# Tuning a nanobody against a Sulfurimonas protein

The starting design was a 125-residue nanobody that sat against the strands of its target, an organic solvent tolerance-like N-terminal domain-containing protein from Sulfurimonas sp. Nobody measured binding here: every structure and outcome was computed.

The target sequence, possibly one domain of the full protein: MLGSAATRYSNRYTVQNIDYTDNEKEEYIANMKAQHGIYKDNIVTLSGNVAYVRDDGLTFKTQKAVYKKKTSSVVSDVGYVAYLNDSIIKGSYIRYNNKKNRIFSKNVRAKIELQER

The starting binder: DVQLVESGGGLVNPGGSLRLSCAASGRTFSERDMGWFRQAPGKEREFVVAISRGGTINDAVSLEGRFTISRDNAKNTVYLQINSLRPEDTAVYYCASTLRNLGIFGGVEELYQYWGQGTLVTVSS

Predicted structure:
Amino acid sequence: MLGSAATRYSNRYTVQNIDYTDNEKEEYIANMKAQHGIYKDNIVTLSGNVAYVRDDGLTFKTQKAVYKKKTSSVVSDVGYVAYLNDSIIKGSYIRYNNKKNRIFSKNVRAKIELQER
Amino acid sequence: DVQLVESGGGLVNPGGSLRLSCAASGRTFSERDMGWFRQAPGKEREFVVAISRGGTINDAVSLEGRFTISRDNAKNTVYLQINSLRPEDTAVYYCASTLRNLGIFGGVEELYQYWGQGTLVTVSS
């Protein structure tokens, strides 16, 4: 767990100013930032300007994301904005199950700022 | 140029099942993300399910897991299996395709480049 401050309670662990870089993949380098993180009962909750940025052109921003280690799933249910190439994508809900490689989405719209080439 | 042709629509009884097919032209099918959308009378077109070139599946949350997508790259075809059909599933079903790698955004209609003309599914009431 990477951050500028960390506090341990008897049944949970909190971190401030999270900044984590994953460079294990050949296809891209990913960075995760958030103002706050709570780890409790195999659940990681990130909040406060959560940003997931890949150097291959994906940026995903939300105010809250929940990762459940038991099911290897990530949920954002408070809304998000993503940037994918020239597209701005806004949605209210997305859930990704990493073990099943399966996504559930809702109310997703995009603006394409440039003509496709 | 990409052509998409849906087939398999028709009239079905409630509780029944139906399999739709979407045949795609061209040599780049294995590099395409594919999706199914539907438009009921008087409603806006809505996302149903999508499958990426790598097999990642995106489902619409509002649908109860009754829709299953699969692809056969050897036949340049994507399939939609619809189970436990209900009258509210009555719609024109559209196949869509894109060379964009949509990743987790397979449900974003605006990112699809090519569309079929649709096939009508009617579930009797």

Residues are numbered sequentially along each chain, not by an antibody scheme. In the binder's CDR2 loop, I57 and D59 made backbone hydrogen bonds along target N101, I103 and S105, much as neighbouring strands do in a sheet, and framework residue V61 continued the pairing. The binder's CDR3 loop laid I104, F105, V108 and L111 against largely hydrophobic target residues. Salt bridges joined binder D59 to target R102 and binder E110 to target R109.

Each candidate was built on and compared with the baseline, meaning the best design so far.

## 1. L102->A

Predicted binding deteriorated after L102->A. This CDR3 leucine had only grazed target L84, yet with alanine there the binder could not be placed reliably. So light a contact does not readily explain the result, and the leucine stayed.

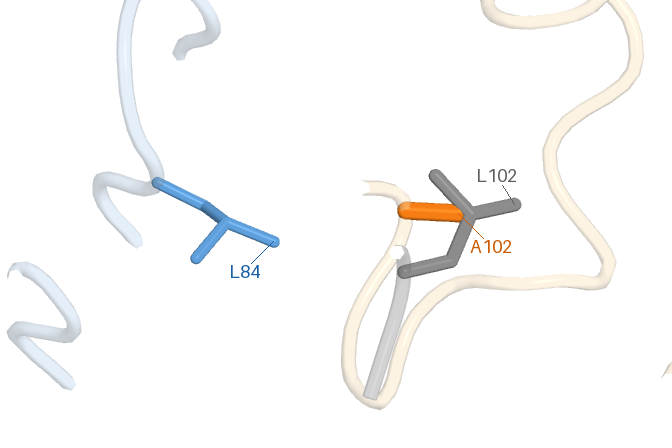
L102->A beside target L84, with the old side chain in gray, the new one in orange and the target in blue. Dashes in these pictures mark polar contacts in a single prediction; the text counts only contacts that most of the models share.

## 2. E110->F

The binder was altered by E110->F, and its modelled grip loosened. In CDR3, E110 had rested against target R109 and A110, with a salt bridge to the first and a hydrogen bond to the backbone of the second. A phenyl ring can make neither bond, which may be why no dependable arrangement emerged. The baseline was unchanged.

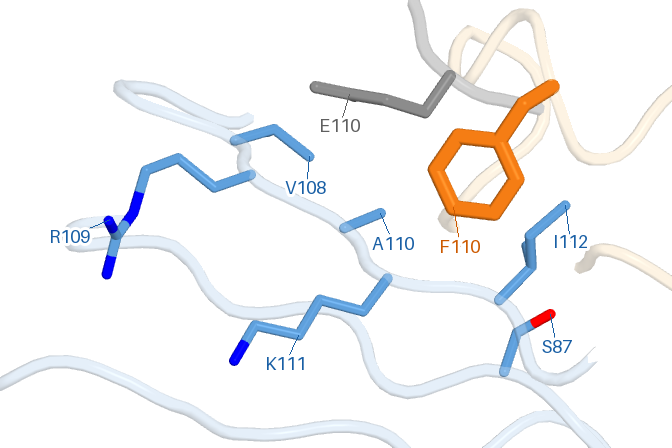
E110->F among target S87, V108, R109, A110, K111 and I112.

## 3. I104->V and L111->F

With I104->V and L111->F made, recognition of the target was predicted to deteriorate. Binder I104 had nestled against target I94 and I103, and binder L111 against target A110 and I112. Both substitutions preserved hydrophobic character, so size or shape may have mattered, but the new complex was too uncertain to tell. Neither was kept.

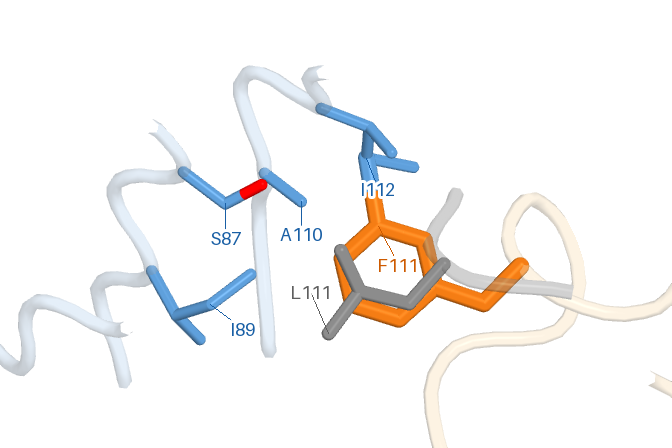
L111->F near target S87, I89, A110 and I112.

## 4. I104->L, E110->T and Q113->E

Combining I104->L, E110->T and Q113->E in CDR3 seemed to hurt predicted binding. Leucine changed the branching of the side chain facing target I94 and I103, and threonine removed the charge paired with target R109. Binder Q113 had no consistent contact to lose. The candidate's position on the target was unclear, no single substitution could be blamed, and the baseline stood.

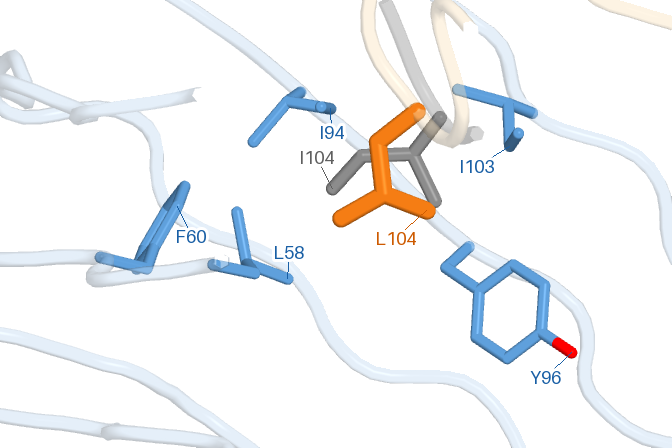
I104->L with target L58, F60, I94, Y96 and I103.

## 5. N58->Q, D59->Y and Q113->R

As for N58->Q, D59->Y and Q113->R, this candidate was computed to bind more loosely. Binder N58 had touched target I103 and hydrogen-bonded to S105, while binder D59 had leaned on target F104 alongside its salt bridge and backbone bonds. Both CDR2 side chains grew, possibly crowding the paired strands, whereas binder position 113 had no regular partner. No trustworthy structure was available to check this, and all three were dropped.

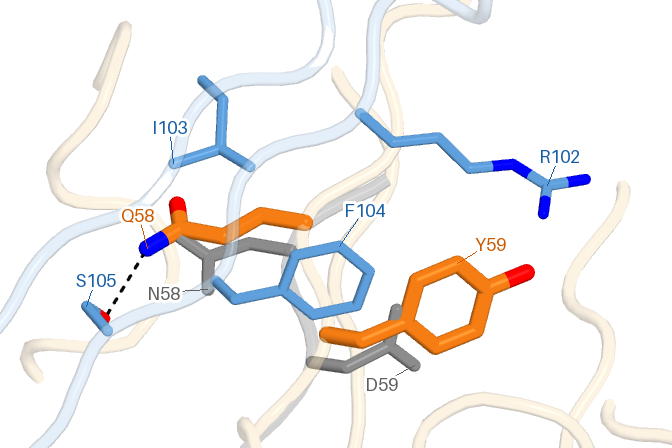
D59->Y and N58->Q along target R102, I103, F104 and S105.

## 6. T56->Q

Modelled binding worsened after T56->Q. This CDR2 threonine had lain against target N101 and hydrogen-bonded to it. Glutamine is also polar, but it is longer and lacks threonine's compact branch, so it may have fitted less well. The prediction left the binder's placement unresolved, and T56 remained.

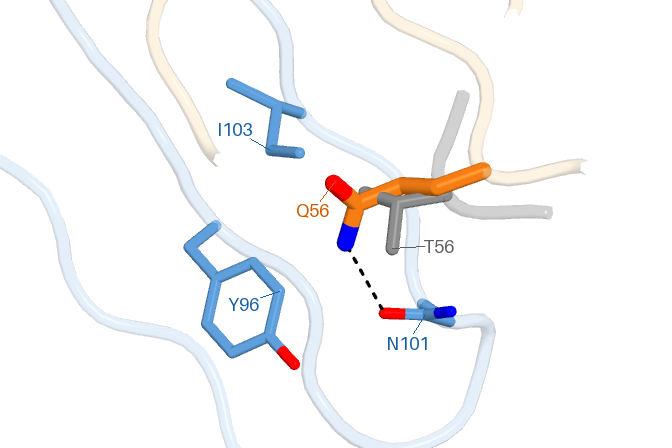
T56->Q near target Y96, N101 and I103.

## 7. I57->T and E110->S

Altering the binder with I57->T and E110->S weakened its predicted hold. Binder I57 had set its side chain against target R102 while its backbone bonded to target N101 and I103. Threonine could in principle keep those bonds but offers less nonpolar surface, and serine at binder 110 cannot form a salt bridge with target R109. Either might explain the poorly defined complex, and neither went forward.

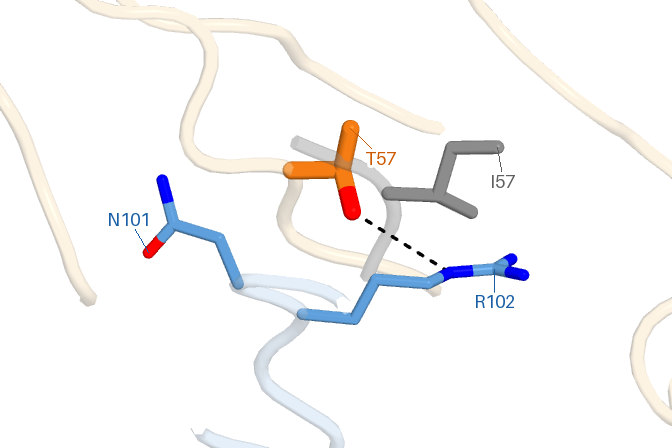
I57->T beside target N101 and R102.

## 8. V108->H

With V108->H in place, recognition was expected to decline. The binder's V108, in CDR3, had met the target's own V108 and A110. Histidine is larger and more polar, plausibly a poor match for that small nonpolar patch, although its contacts could not be established. The baseline kept valine.

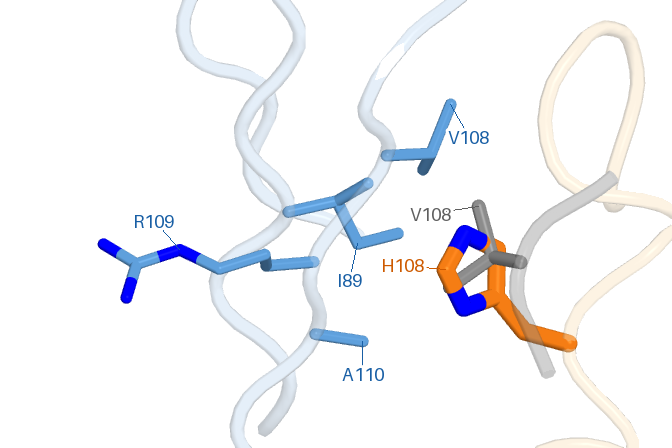
Binder V108->H with target I89, V108, R109 and A110.

## 9. D59->T, R100->F and F105->T

The trio D59->T, R100->F and F105->T appeared to harm computed binding. The ring of binder F105 had sat among target L58, Y80, A82 and I89, a hydrophobic cluster that threonine would struggle to cover. That is a tempting explanation, but the candidate also replaced binder D59 on the paired strand and R100, which had brushed target S87 and I112. It gave no convincing complex and was set aside.

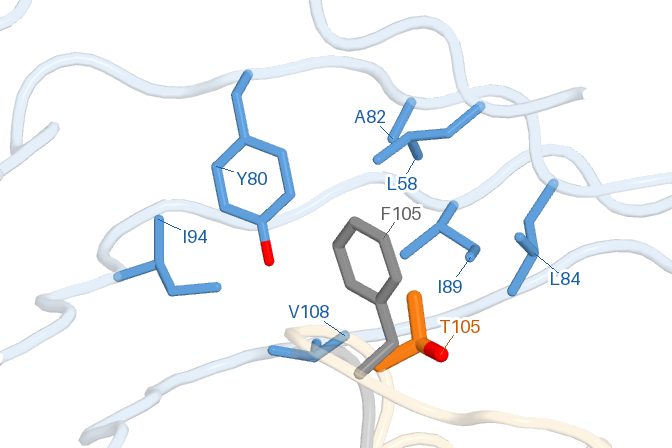
F105->T, laid onto the baseline's pose, among target L58, Y80, A82, L84, I89, I94 and V108.

## 10. T56->S

In the case of T56->S, the binder was predicted to bind more loosely. Serine retained a hydroxyl that might bond to target N101, but gave up a methyl group. Together with the glutamine result, this suggested that threonine's shape mattered in the starting design, though again the binder could not be positioned with confidence. The substitution was discarded.

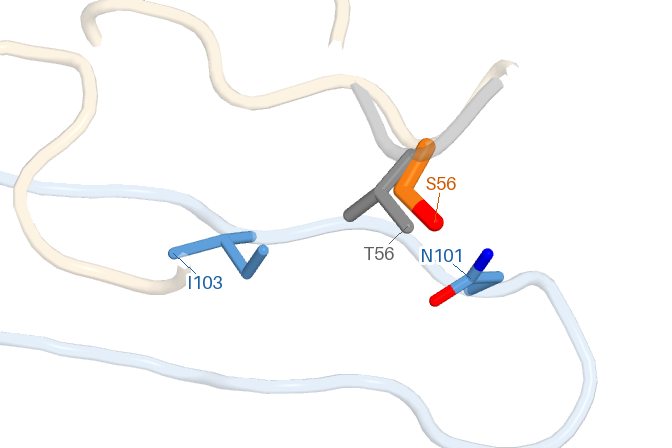
T56->S, laid onto the baseline's pose, beside target N101 and I103.

## 11. E110->D and L111->A

Computed binding deteriorated after E110->D and L111->A. Aspartate kept the charge that had paired with target R109 but shortened its reach, and alanine removed most of the side chain that had covered target A110 and I112. This stretch of CDR3 may have fallen short of the target, but the modelled geometry was unreliable. The baseline carried on unchanged.

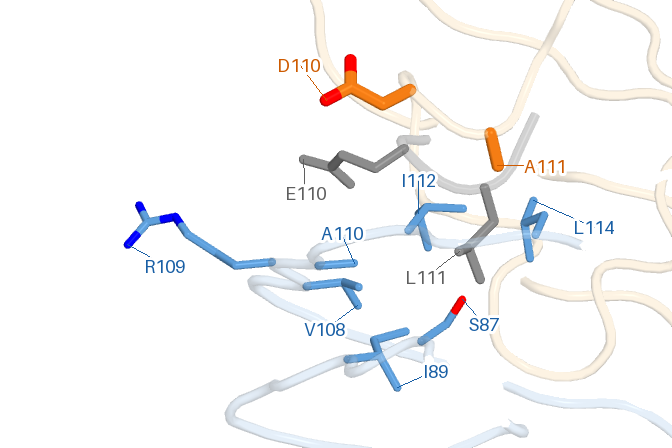
E110->D and L111->A with target S87, I89, V108, R109, A110, I112 and L114.

## 12. I57->V, I104->L and L111->P

The binder received I57->V, I104->L and L111->P, and its predicted grip slackened. Valine trimmed the side chain next to target R102, and leucine reshaped the one next to target I94 and I103. Proline, which restricts the backbone, replaced the leucine lying on target A110 and I112. With no clear bound structure and three substitutions at once, the cause stayed open. None was retained.

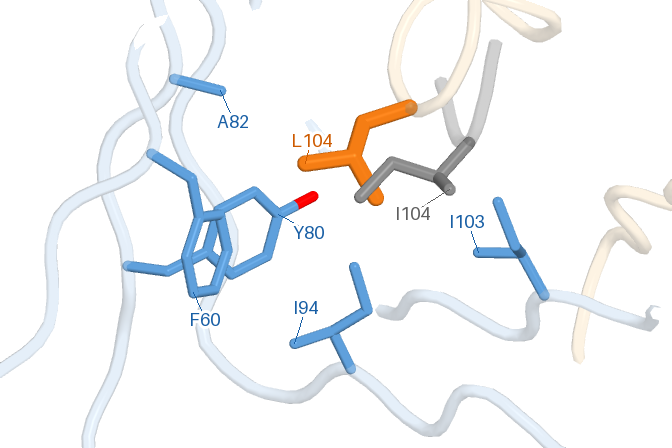
I104->L among target F60, Y80, A82, I94 and I103.

## 13. D59->G, G107->Y and Q113->D

Once D59->G, G107->Y and Q113->D were made, predicted recognition improved greatly. Binder G59 kept the backbone bonds to target I103 and S105 while giving up the salt bridge to R102 and the contact with F104. That bridge was therefore dispensable in this combination. In CDR3, G107 had only skimmed target S105, whereas Y107 pressed against target V108. Binder D113, like the glutamine before it, made no lasting contact.

Other contacts shifted too. Binder F105 left target Y80 and gained Y83, L84 and S87. Binder T56 lost its hydrogen bond to target N101, and the two chains' V108 residues parted.

The added ring may have filled spare space while glycine let the strand settle, but the credit cannot be divided. All three substitutions entered the new baseline.

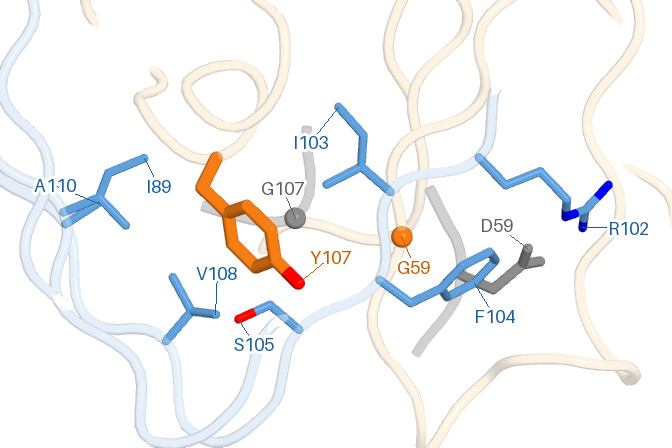
D59->G and G107->Y with target I89, R102, I103, F104, S105, V108 and A110.

## 14. N101->R

N101->R in the binder's CDR3 seemed to help predicted binding. The asparagine had made no persistent contact, and the arginine only just reached target L84. These contacts do not explain the gain. R101 joined the baseline.

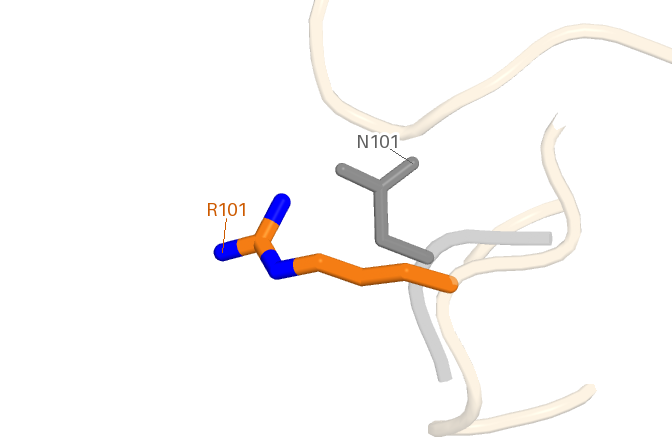
Binder N101->R, with no target residue close enough to be drawn.

## 15. N58->Y and G103->Q

As for N58->Y and G103->Q, this candidate was modelled to bind more tightly. In CDR2, N58 had rested on target I103, and the larger Y58 lay against target Y96 and N101 instead. In CDR3, G103 had no stable contact, whereas Q103 hydrogen-bonded to target R54 and leaned on L84.

Both fits made chemical sense: tyrosine offers a broad face to an aromatic neighbour, and glutamine's amide can accept a hydrogen bond from arginine. Neither was tested alone, and both were kept.

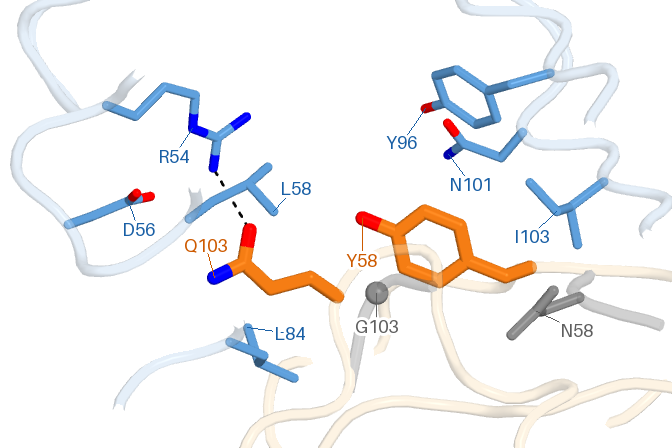
G103->Q and N58->Y with target R54, D56, L58, L84, Y96, N101 and I103.

## What this target wants from a binder

Candidate 15 was the best design overall, with a confidently modelled interface and far better predicted binding than the start. It carried N58->Y, D59->G, N101->R, G103->Q, G107->Y and Q113->D.

Its sequence: DVQLVESGGGLVNPGGSLRLSCAASGRTFSERDMGWFRQAPGKEREFVVAISRGGTIYGAVSLEGRFTISRDNAKNTVYLQINSLRPEDTAVYYCASTLRRLQIFGYVEELYDYWGQGTLVTVSS

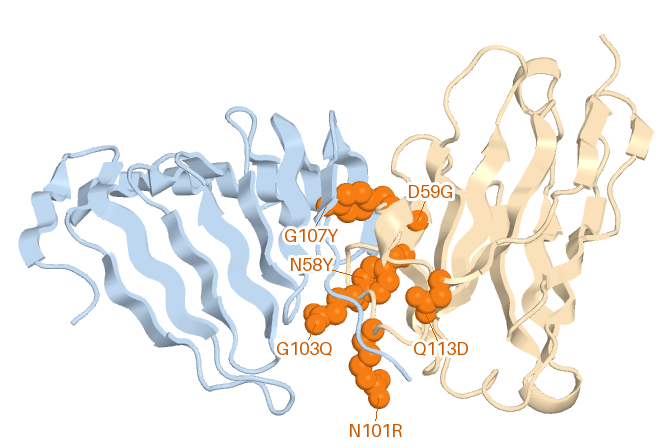
The whole final complex, with the target in pale blue, the binder in pale orange and side chains that differ from the start as orange spheres.

The predictions favor backbone pairing along the target's N101 to I103. In the final complex, binder I57 bonded to target N101, G59 to N101 and I103, and V61 to I103, so the pairing had slid from its starting register. Glycine suited binder position 59 in this setting, with an aromatic ring at 58 against target Y96. Nearby, the binder's framework E64 formed a salt bridge with target K100.

They also favor hydrophobic and aromatic side chains across CDR3. Binder I104 met target Y96 and I103, while binder F105 covered target L58, A82, L84 and I89. Binder Y107 lay against target I103, S105 and V108 and hydrogen-bonded to Y80. Binder V108 and L111 reached target I89 and I112, respectively.

Around that core, they favor long polar side chains. Binder Q103 bonded to target R54, and binder R100 to the backbone of target E113. Binder E110 ended up against target A110 and I112 without its original salt bridge, and arginine was preferred to asparagine at binder 101 for reasons that remained unclear.

The clearest things to avoid are the binder substitutions predicted to hurt on their own: glutamine or serine at 56, alanine at 102, histidine at 108 and phenylalanine at 110. Every combination that altered binder I57, I104, F105, E110 or L111 also fared worse, though the blame cannot be assigned to one position. All of these were tried on the starting design, so they are less certain guides to the final interface.